# A nanobody against a DUF1788 domain-containing protein

The target was a DUF1788 domain-containing protein from Methanomicrobia.

Target sequence: MKLEERLELLKEELQKEDFLKARGLGNEVPFWIFDYPPEKELLVRDTITKVIPALEKKSIQVLEIDLYDVCLEILEKKISAEKIGSFEGNKGSDELLKKLKLMLKPDILKNAIQQKMNENDGFQLIFLTGVGKAWPMVRSHSVLNNLQPLLGNIPLVTFYPGKYSGFDLSLFGKFRDANYYRAFRLINTDNVSQS

Starting nanobody, numbered sequentially rather than by an antibody scheme: QVQLQESGGGLVQPGGSLRLSCAASGFTGNTLITSWVRQAPGEGREWVSDIGWILGNTFYADSVKGRFTIARDNVKNTLYLLMDSLKSDDTAVYYCARLTLDVSGGGTLTLHWGQGTQVTVSS

A model of the two together, with the target as the first chain:
Amino acid sequence: MKLEERLELLKEELQKEDFLKARGLGNEVPFWIFDYPPEKELLVRDTITKVIPALEKKSIQVLEIDLYDVCLEILEKKISAEKIGSFEGNKGSDELLKKLKLMLKPDILKNAIQQKMNENDGFQLIFLTGVGKAWPMVRSHSVLNNLQPLLGNIPLVTFYPGKYSGFDLSLFGKFRDANYYRAFRLINTDNVSQS
Amino acid sequence: QVQLQESGGGLVQPGGSLRLSCAASGFTGNTLITSWVRQAPGEGREWVSDIGWILGNTFYADSVKGRFTIARDNVKNTLYLLMDSLKSDDTAVYYCARLTLDVSGGGTLTLHWGQGTQVTVSS
């Protein structure tokens, strides 16, 4: 199935009561991955901007969490606390990346996402976006693992610029991210467009 | 290419006021924090005030609290410093600085500097 066809089905699939109520999953979590070719990022983002209002017209409130925006907010707070002058001269090093990863530890990200959820009421569905922009500071599997105890039965759809095989995440189709078998591929067909 | 350009400096009497501006252009990475930094003759740099670009949280050095106000205009990409109740100790070159993050090459924090504008408080 081509990406455009999968995108057209997205609004319809997300309205289904079995999806929204996490039915038919047994003991599994209602975590879904919508994978897409990275070069189609603008098409996917444009589709999301149309899907959210359409769902809201049907009384399905969506909370969008942009992972990159969350990262930027955390970094602003932590760098302000450490005084900006301590960052003079730093650029692009492995040591700097280690510093950024320490500021963005999974428990810190989890707490920031929880705060966003607490600031919003009545949502039935979460979209996780911004995964590509947050790499390599943050790995998506770390976020998903830490969100599981937080979300209960609220469905989470992760928009992932890469490939998900049902147990492997491959960011941008090039970088093996991690084994992650705790999610379902959204609009699961063997003919998902690869062209 | 990135540029930061300060303006609004000058000569002012004690108790007077000035408004500094810093226009930014050419930036492609995300801005995290913008700052005013001053350097008096023969002294080290003093970080006067910071403002977060995303959340808007502010910091002021104790020496300027209650007299200076930092502000930003994200649409015009401009940083301001409103300086009231100026004292001779405020005489310095004032620089704007911008901390940016670019993740495209594995994560780069870069601190960019303007050319500075002279503030002189003298009777």
């Amino acid at each position: 199935m081509k990406l455009e066809e999968r995108l057209e089905l997205l609004k319809e699939e997300l309205q289904k009561e079995d999806f929204l109520k996490a039915r038919g999953l047994g003991n599994e979590v209602p975590f879904w991955i919508f994978d897409y070719p990275p070069e189609k990022e603008l098409l996917v983002r444009d589709t999301i901007t149309k899907v959210i209002p359409a769902l809201e017209k049907k009384s399905i409130q969506v909370l969008e969490i942009d992972l990159y925006d969350v990262c930027l907010e955390i970094l602003e707070k932590k760098i302000s606390a450490e005084k900006i002058g301590s960052f003079e001269g730093n650029k692009g090093s492995d040591e700097l990346l280690k510093k950024l990863k320490l500021m963005l530890k999974p428990d810190i990200l989890k707490n920031a996402i929880q705060q966003k959820m607490n600031e919003n009421d009545g949502f039935q569905l979460i979209f996780l976006t911004g995964v590509g922009k947050a790499w390599p500071m943050v790995r998506s599997h770390s976020v998903l693992n830490n969100l599981q105890p937080l979300l209960g039965n609220i469905p989470l759809v992760t928009f992932y610029p890469g490939k998900y095989s049902g147990f492997d995440l491959s960011l941008f189709g090039k970088f093996r991210d991690a084994n992650y078998y705790r999610a379902f591929r959204l609009i699961n067909t063997d003919n998902v467009s690869q062209s | 290419q990135v540029q930061l350009q300060e303006s609004g400096g000058g000569l002012v009497q004690p108790g007077g006021s000035l408004r500094l501006s810093c226009a930014a252009s050419g930036f492609t990475g995300n801005t995290l924090i913008t700052s005013w930094v001053r350097q008096a003759p023969g002294e080290g740099r003093e970080w006067v005030s910071d403002i977060g670009w995303i959340l808007g949280n502010t910091f002021y050095a104790d020496s300027v609290k209650g007299r200076f106000t930092i502000a930003r205009d994200n649409v015009k990409n401009t940083l301001y410093l409103l300086m009231d109740s100026l004292k001779s100790d405020d005489t310095a070159v004032y620089y704007c600085a911008r901390l940016t993050l670019d993740v495209s090459g594995g994560g780069t924090l870069t601190l960019h500097w303007g050319q500075g504008t002279q503030v002189t408080v003298s009777s």

All structures and binding effects described here came from computation, and none was measured.

## The edge of CDR3 and the CDR2 loop

The first variant carried G106Y, in the binder's CDR3, where the glycine only grazed target L97 and P136. With G106Y introduced, the predicted affinity held steady, and the starting design remained the incumbent, the best design so far. The tyrosine found no lasting contact with the target. A large side chain offers plenty of surface to bury, but this one apparently had nowhere to bury it.

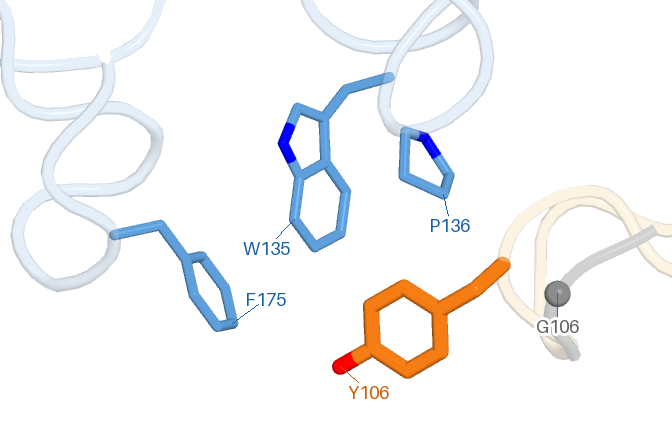
G106Y is shown with the old residue in gray, the new side chain in orange, and target W135, P136 and F175 in blue. Each close-up shows one of several predicted models, with close polar atoms joined by dashes; a bond that most other predictions lack is treated as absent in the text.

Next came L55F, in CDR2. The leucine lay against E73, E76 and K77 on a target helix, and made a backbone hydrogen bond to E76. Carrying L55F, the binder formed a weaker predicted interaction than the incumbent did, so the leucine stayed. The phenylalanine kept the hydrogen bond and the packing on target E73 and E76, but exchanged K77 for L72. Elsewhere, binder N57 gained a hydrogen bond to target E76, while binder I33 lost touch with target I84. The ring may have shifted how the loops sat, at a cost the new contacts did not repay.

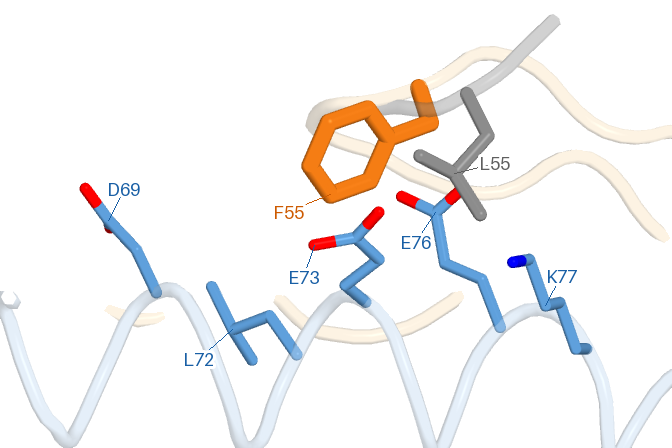
L55F is shown with target D69, L72, E73, E76 and K77.

In the same loop, G52K put a long, positively charged side chain on a glycine that had only marginal contact with target E76. Swapped into the incumbent, G52K severely impaired predicted binding and was dropped. The variant could not be placed on the target with confidence, so there were no new contacts to read. A lysine near a glutamate looks attractive on paper, but glycine often occupies sites that lack room for a side chain or need an unusual backbone shape. Either could have applied here.

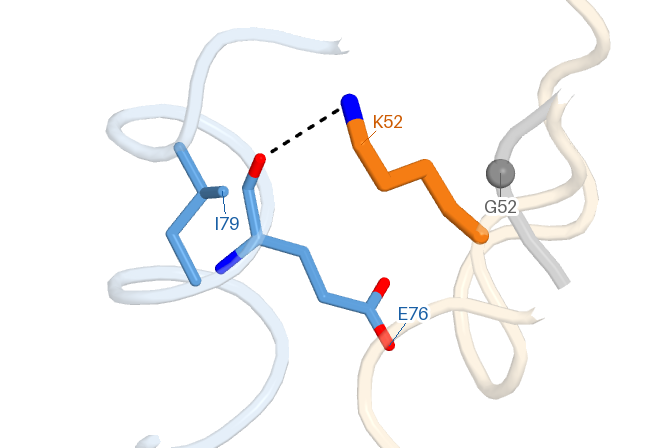
G52K is shown with target E76 and I79.

## The CDR1 contacts

In CDR1, I33T replaced an isoleucine that rested on target I79, in a loop, and I84, in a helix. The prediction for I33T was reduced binding, and the incumbent stood. No reliable bound structure emerged for this variant. Threonine is branched like isoleucine but smaller and more polar, so it plausibly gave up nonpolar contact without reaching a partner for its hydroxyl group.

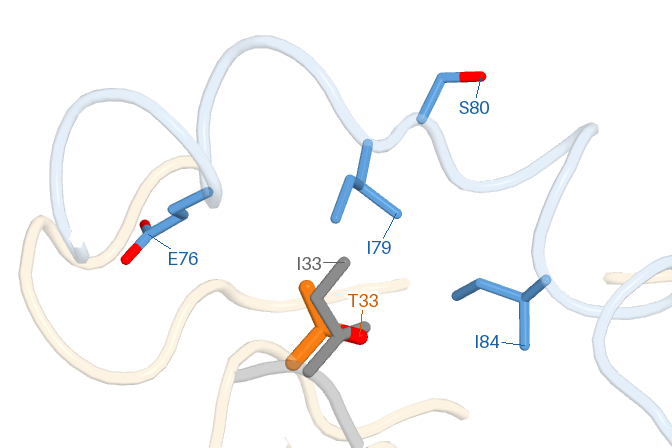
I33T is shown with target E76, I79, S80 and I84.

The N30V substitution, also in CDR1, removed an asparagine that both leaned on target Y68 and hydrogen-bonded to it. According to the structural model, N30V left binding essentially unaffected, and it was not kept. The valine touched target L72 instead of Y68, and binder W53 lost its backbone hydrogen bond to target E76. The new nonpolar contact seemed roughly to balance the losses, a reminder that an unchanged outcome can conceal a changed interface.

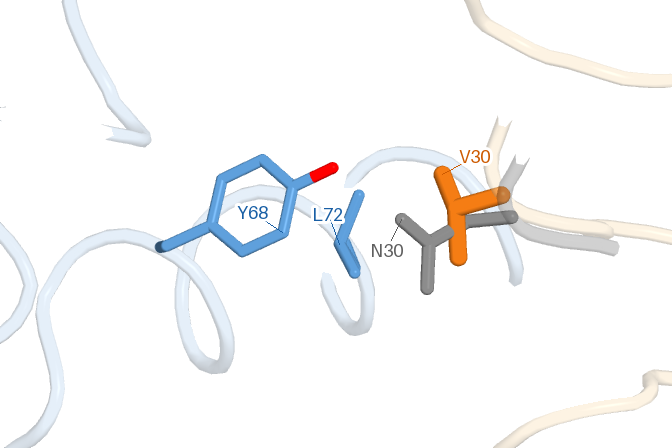
N30V is shown with target Y68 and L72.

At the same position, N30D exchanged the asparagine beside target Y68 for a negatively charged residue of almost identical shape. The change helped predicted binding, and this variant became the incumbent. The aspartate preserved the hydrogen bond and packing with target Y68 and also reached L72. Binder W47 lost its contact with target I84, and binder W53 its backbone bond to target E76. A carboxylate is a strong acceptor for a tyrosine hydroxyl, so aspartate may have improved the polar contact that valine abandoned while still touching the leucine that valine found.

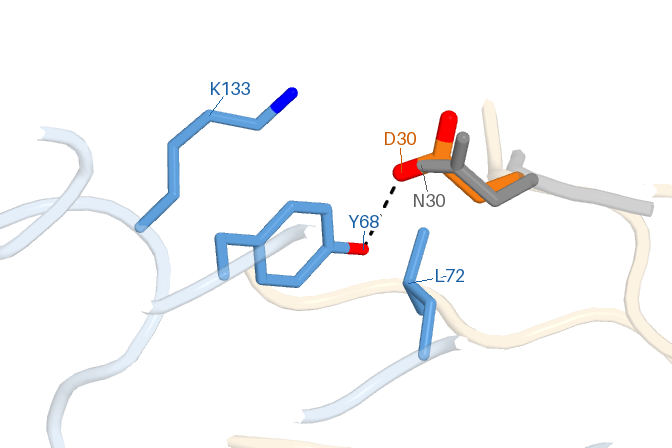
N30D is shown with target Y68, L72 and K133.

## CDR2 along the target's helices

With D30 in place, the next variant carried D50L in CDR2. In the incumbent, binder D50 sat against target I84 and hydrogen-bonded to its backbone. With D50L introduced, the computed affinity fell, and the aspartate was retained. The leucine touched target A81 instead. Binder W53 regained its backbone bond to target E76, but binder I33 lost a contact with target S80. A leucine side chain cannot form hydrogen bonds, so the likeliest cost was the polar link to the target's backbone.

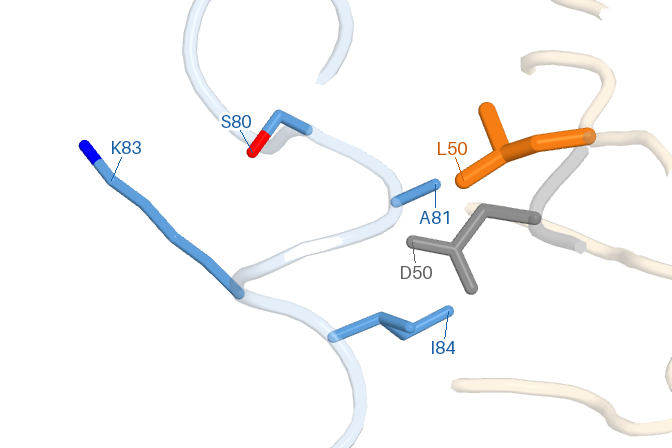
D50L is shown with target S80, A81, K83 and I84.

L55N placed a small polar residue where the CDR2 leucine spanned target E73, E76 and K77. Carrying L55N, the binder was predicted to hold the target less tightly than the incumbent did, and the substitution was discarded. The asparagine touched only target E73, and the backbone bond to E76 was gone, although binder D50 picked up target S80. Glutamate and lysine have nonpolar stems beneath their charged tips. Taken with L55F, this result suggested that leucine had both the character and the shape to lie across those stems.

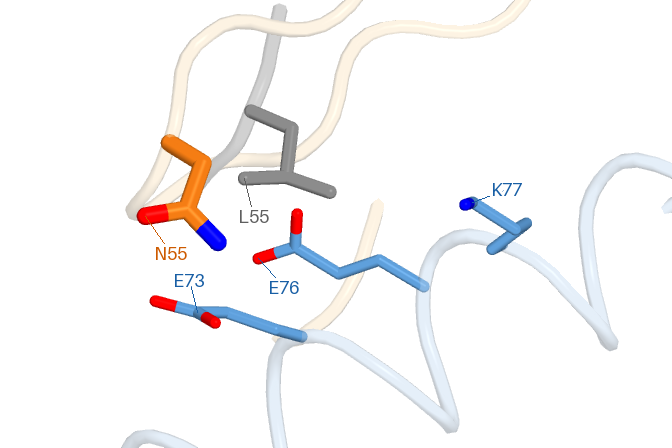
L55N is shown with target E73, E76 and K77.

## CDR3 and the target's nonpolar surface

G107D added a negative charge in CDR3, at a glycine that just brushed target L97. Swapped into the incumbent, it did not appreciably alter modelled binding and was not carried forward. The aspartate met target K101 and formed a salt bridge with it. Binder L32 and L109 gained contacts with target I79 and L97, respectively, while binder I33 lost target S80. Charged groups must shed some water to pair up, which may have cancelled the benefit of the bridge.

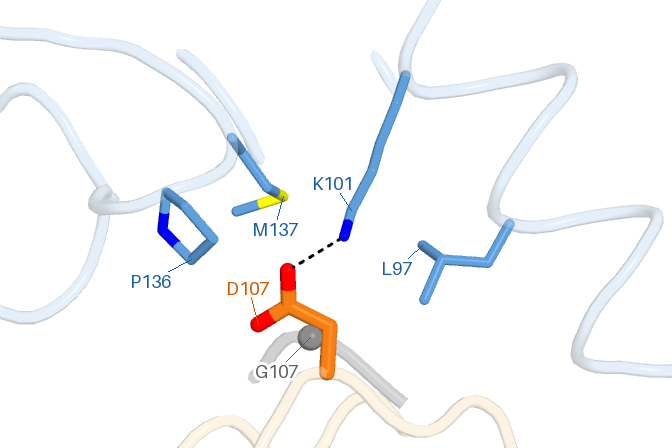
G107D is shown with target L97, K101, P136 and M137.

Earlier in CDR3, L99R replaced a leucine nestled against target I79 and I84. The prediction for L99R was sharply reduced binding, so the leucine stayed. No trustworthy bound arrangement was found. Arginine would have brought a longer, charged side chain up against the target's isoleucines, and burying a charge without a partner was probably too costly.

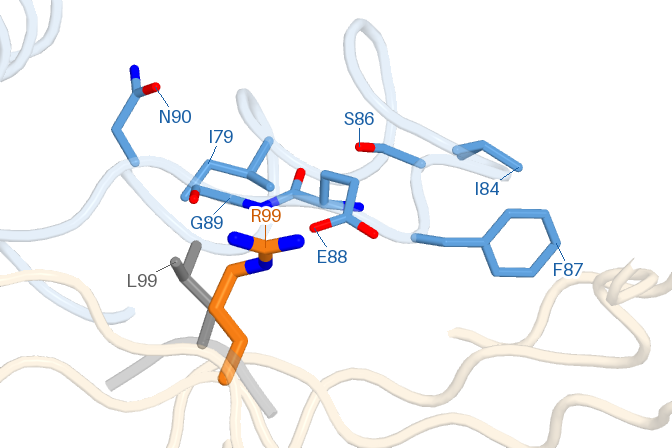
L99R is shown with target residues including I79, I84, F87 and E88.

L32W enlarged a CDR1 leucine that contacted the helical target residues L72 and L75. According to the structural model, L32W greatly decreased binding, and the incumbent was unchanged. The binder's position on the target was again too uncertain to interpret. Since tryptophan is also largely nonpolar, size was the more likely problem: its rigid rings may not have fitted the space that leucine filled.

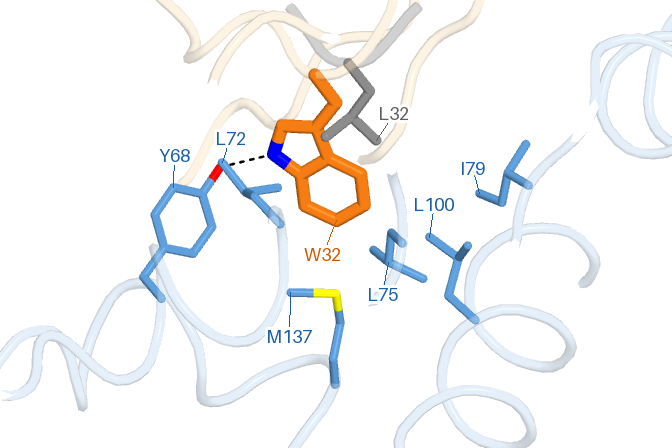
L32W is shown with target Y68, L72, L75, I79, L100 and M137.

Back in CDR3, G107Q gave a long, neutral, polar side chain to the glycine that skimmed target L97. The change was neutral for predicted binding and was left behind. Yet the glutamine lay against target L97, P136 and M137 and hydrogen-bonded to the backbone of target W135. The contacts alone did not explain the lack of gain. Perhaps immobilizing a flexible side chain and drawing its amide out of water used up the benefit.

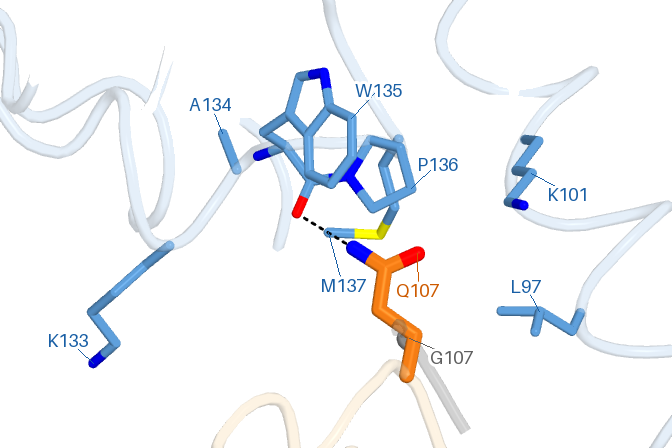
G107Q is shown with target residues including L97, W135, P136 and M137.

G107V placed a compact, nonpolar side chain on that same glycine near target L97. With G107V introduced, the predicted affinity rose, and the variant, carrying both D30 and V107, became the incumbent. The valine touched target L97, P136 and M137, as glutamine had, but without the hydrogen bond. The difference therefore seemed to lie in the side chain itself. Valine could cover this hydrophobic patch with little loss of flexibility and, unlike aspartate or glutamine, had no polar group to strip of water.

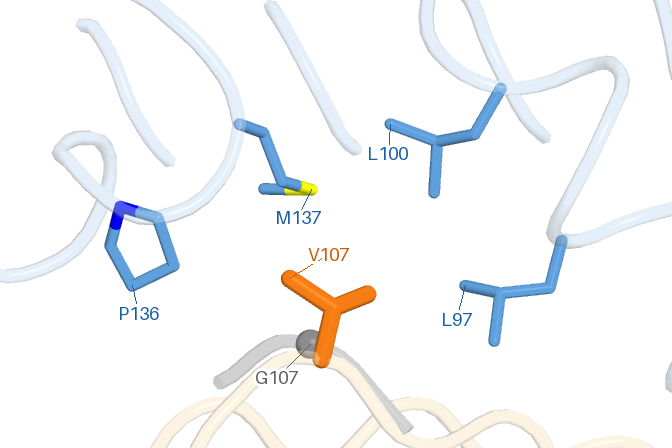
G107V is shown with target L97, L100, P136 and M137.

## Around target E76 and the interface rim

N57Y introduced an aromatic ring in CDR2, where the asparagine made only glancing contact with target E76 and K77. Carrying N57Y, the binder formed a modelled interaction that about matched the incumbent's, so the asparagine was kept. The tyrosine settled against target K77. That contact may have been too exposed to solvent to contribute much.

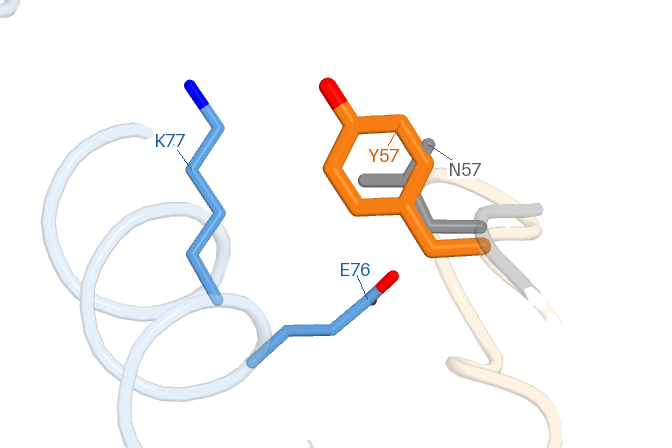
N57Y is shown with target E76 and K77.

I33H changed the CDR1 isoleucine, which in this incumbent touched target E76, S80 and I84. Swapped in, I33H boosted predicted binding, and H33 joined D30 and V107 in a new incumbent. The histidine stayed against target E76 and I84 and added hydrogen bonds to the backbone of target E76 and I79.

Its surroundings also adjusted. Binder W47 exchanged target K83 for I84 and G85, and binder D50 gained target A81, while binder S35 lost target I84 and binder G56 lost a backbone bond to target E76. Given the result for I33T, polarity alone was evidently not enough. Histidine probably had the reach to bond with the backbone and enough bulk to preserve packing.

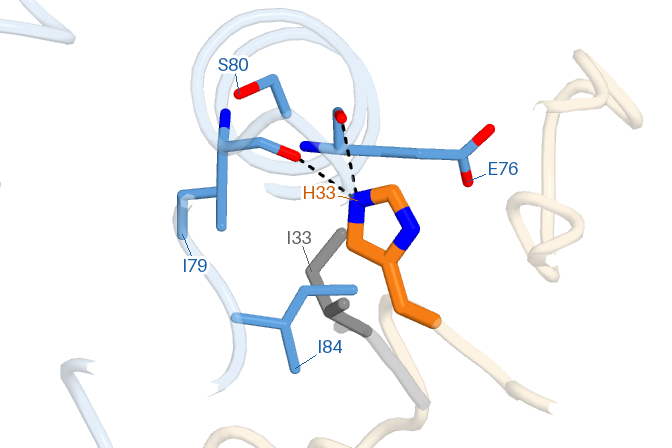
I33H is shown with target E76, I79, S80 and I84.

G105Y put a tyrosine in CDR3 at a glycine with no consistent target contact. The change was neutral for computed binding, and the incumbent stood. The tyrosine did not engage the target either, so, as at position 106, the added ring presumably had nothing to act on.

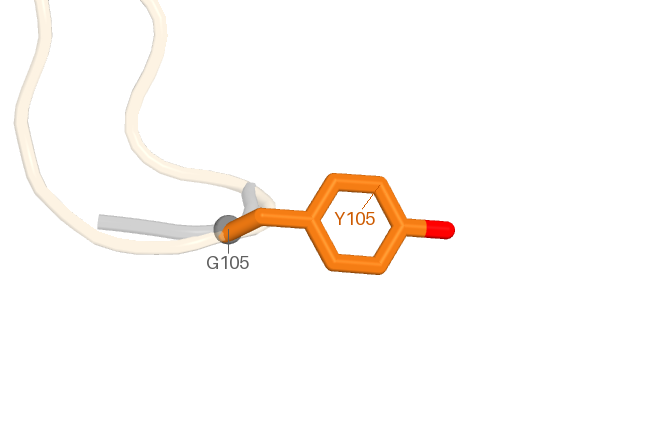
G105Y is shown with no target residue close enough to be drawn.

## The interface as a whole

The best design overall carried N30D, I33H and G107V. It was predicted to bind far better than the starting design, and its interface was modelled with confidence.

Final sequence: QVQLQESGGGLVQPGGSLRLSCAASGFTGDTLHTSWVRQAPGEGREWVSDIGWILGNTFYADSVKGRFTIARDNVKNTLYLLMDSLKSDDTAVYYCARLTLDVSGGVTLTLHWGQGTQVTVSS

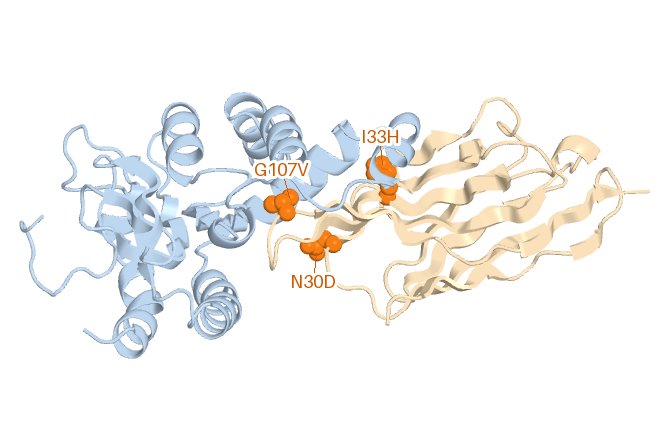
The whole final complex is shown with the target in pale blue, the binder in pale orange, and the side chains changed by N30D, I33H and G107V as orange spheres.

The predictions favored moderately sized aliphatic side chains on the target's nonpolar surfaces. Binder L32 covered target L72 and L75, binder L99 met target I79, and binder V107 rested on target P136 and M137. Binder L55 lay across target E73, E76 and K77, and joined its neighbors W53 and I54 in backbone hydrogen bonding to that E76. Other contacts were never varied, so their importance remained untested. These included binder L101, V103, L109 and L111 in CDR3, framework W47, and the salt bridge from framework R45 to target E88.

Polar side chains were favored at particular sites where they could both pack and hydrogen-bond. Binder position 30 did best with aspartate, which bonded to target Y68 and, in the final model, also formed a salt bridge with target K133. Position 33 did best with histidine, which reached the target's backbone. Position 50 preferred aspartate to leucine, although its hydrogen bond was absent from the final model.

The predictions argued against extra bulk at binder position 32, lysine in place of G52, arginine at 99, threonine at 33, and either phenylalanine or asparagine at 55. Tyrosines at the peripheral positions 57, 105 and 106 brought no clear gain, nor did aspartate or glutamine at 107. What they favored for this target was a side chain matched in size and polarity to the surface directly beneath it.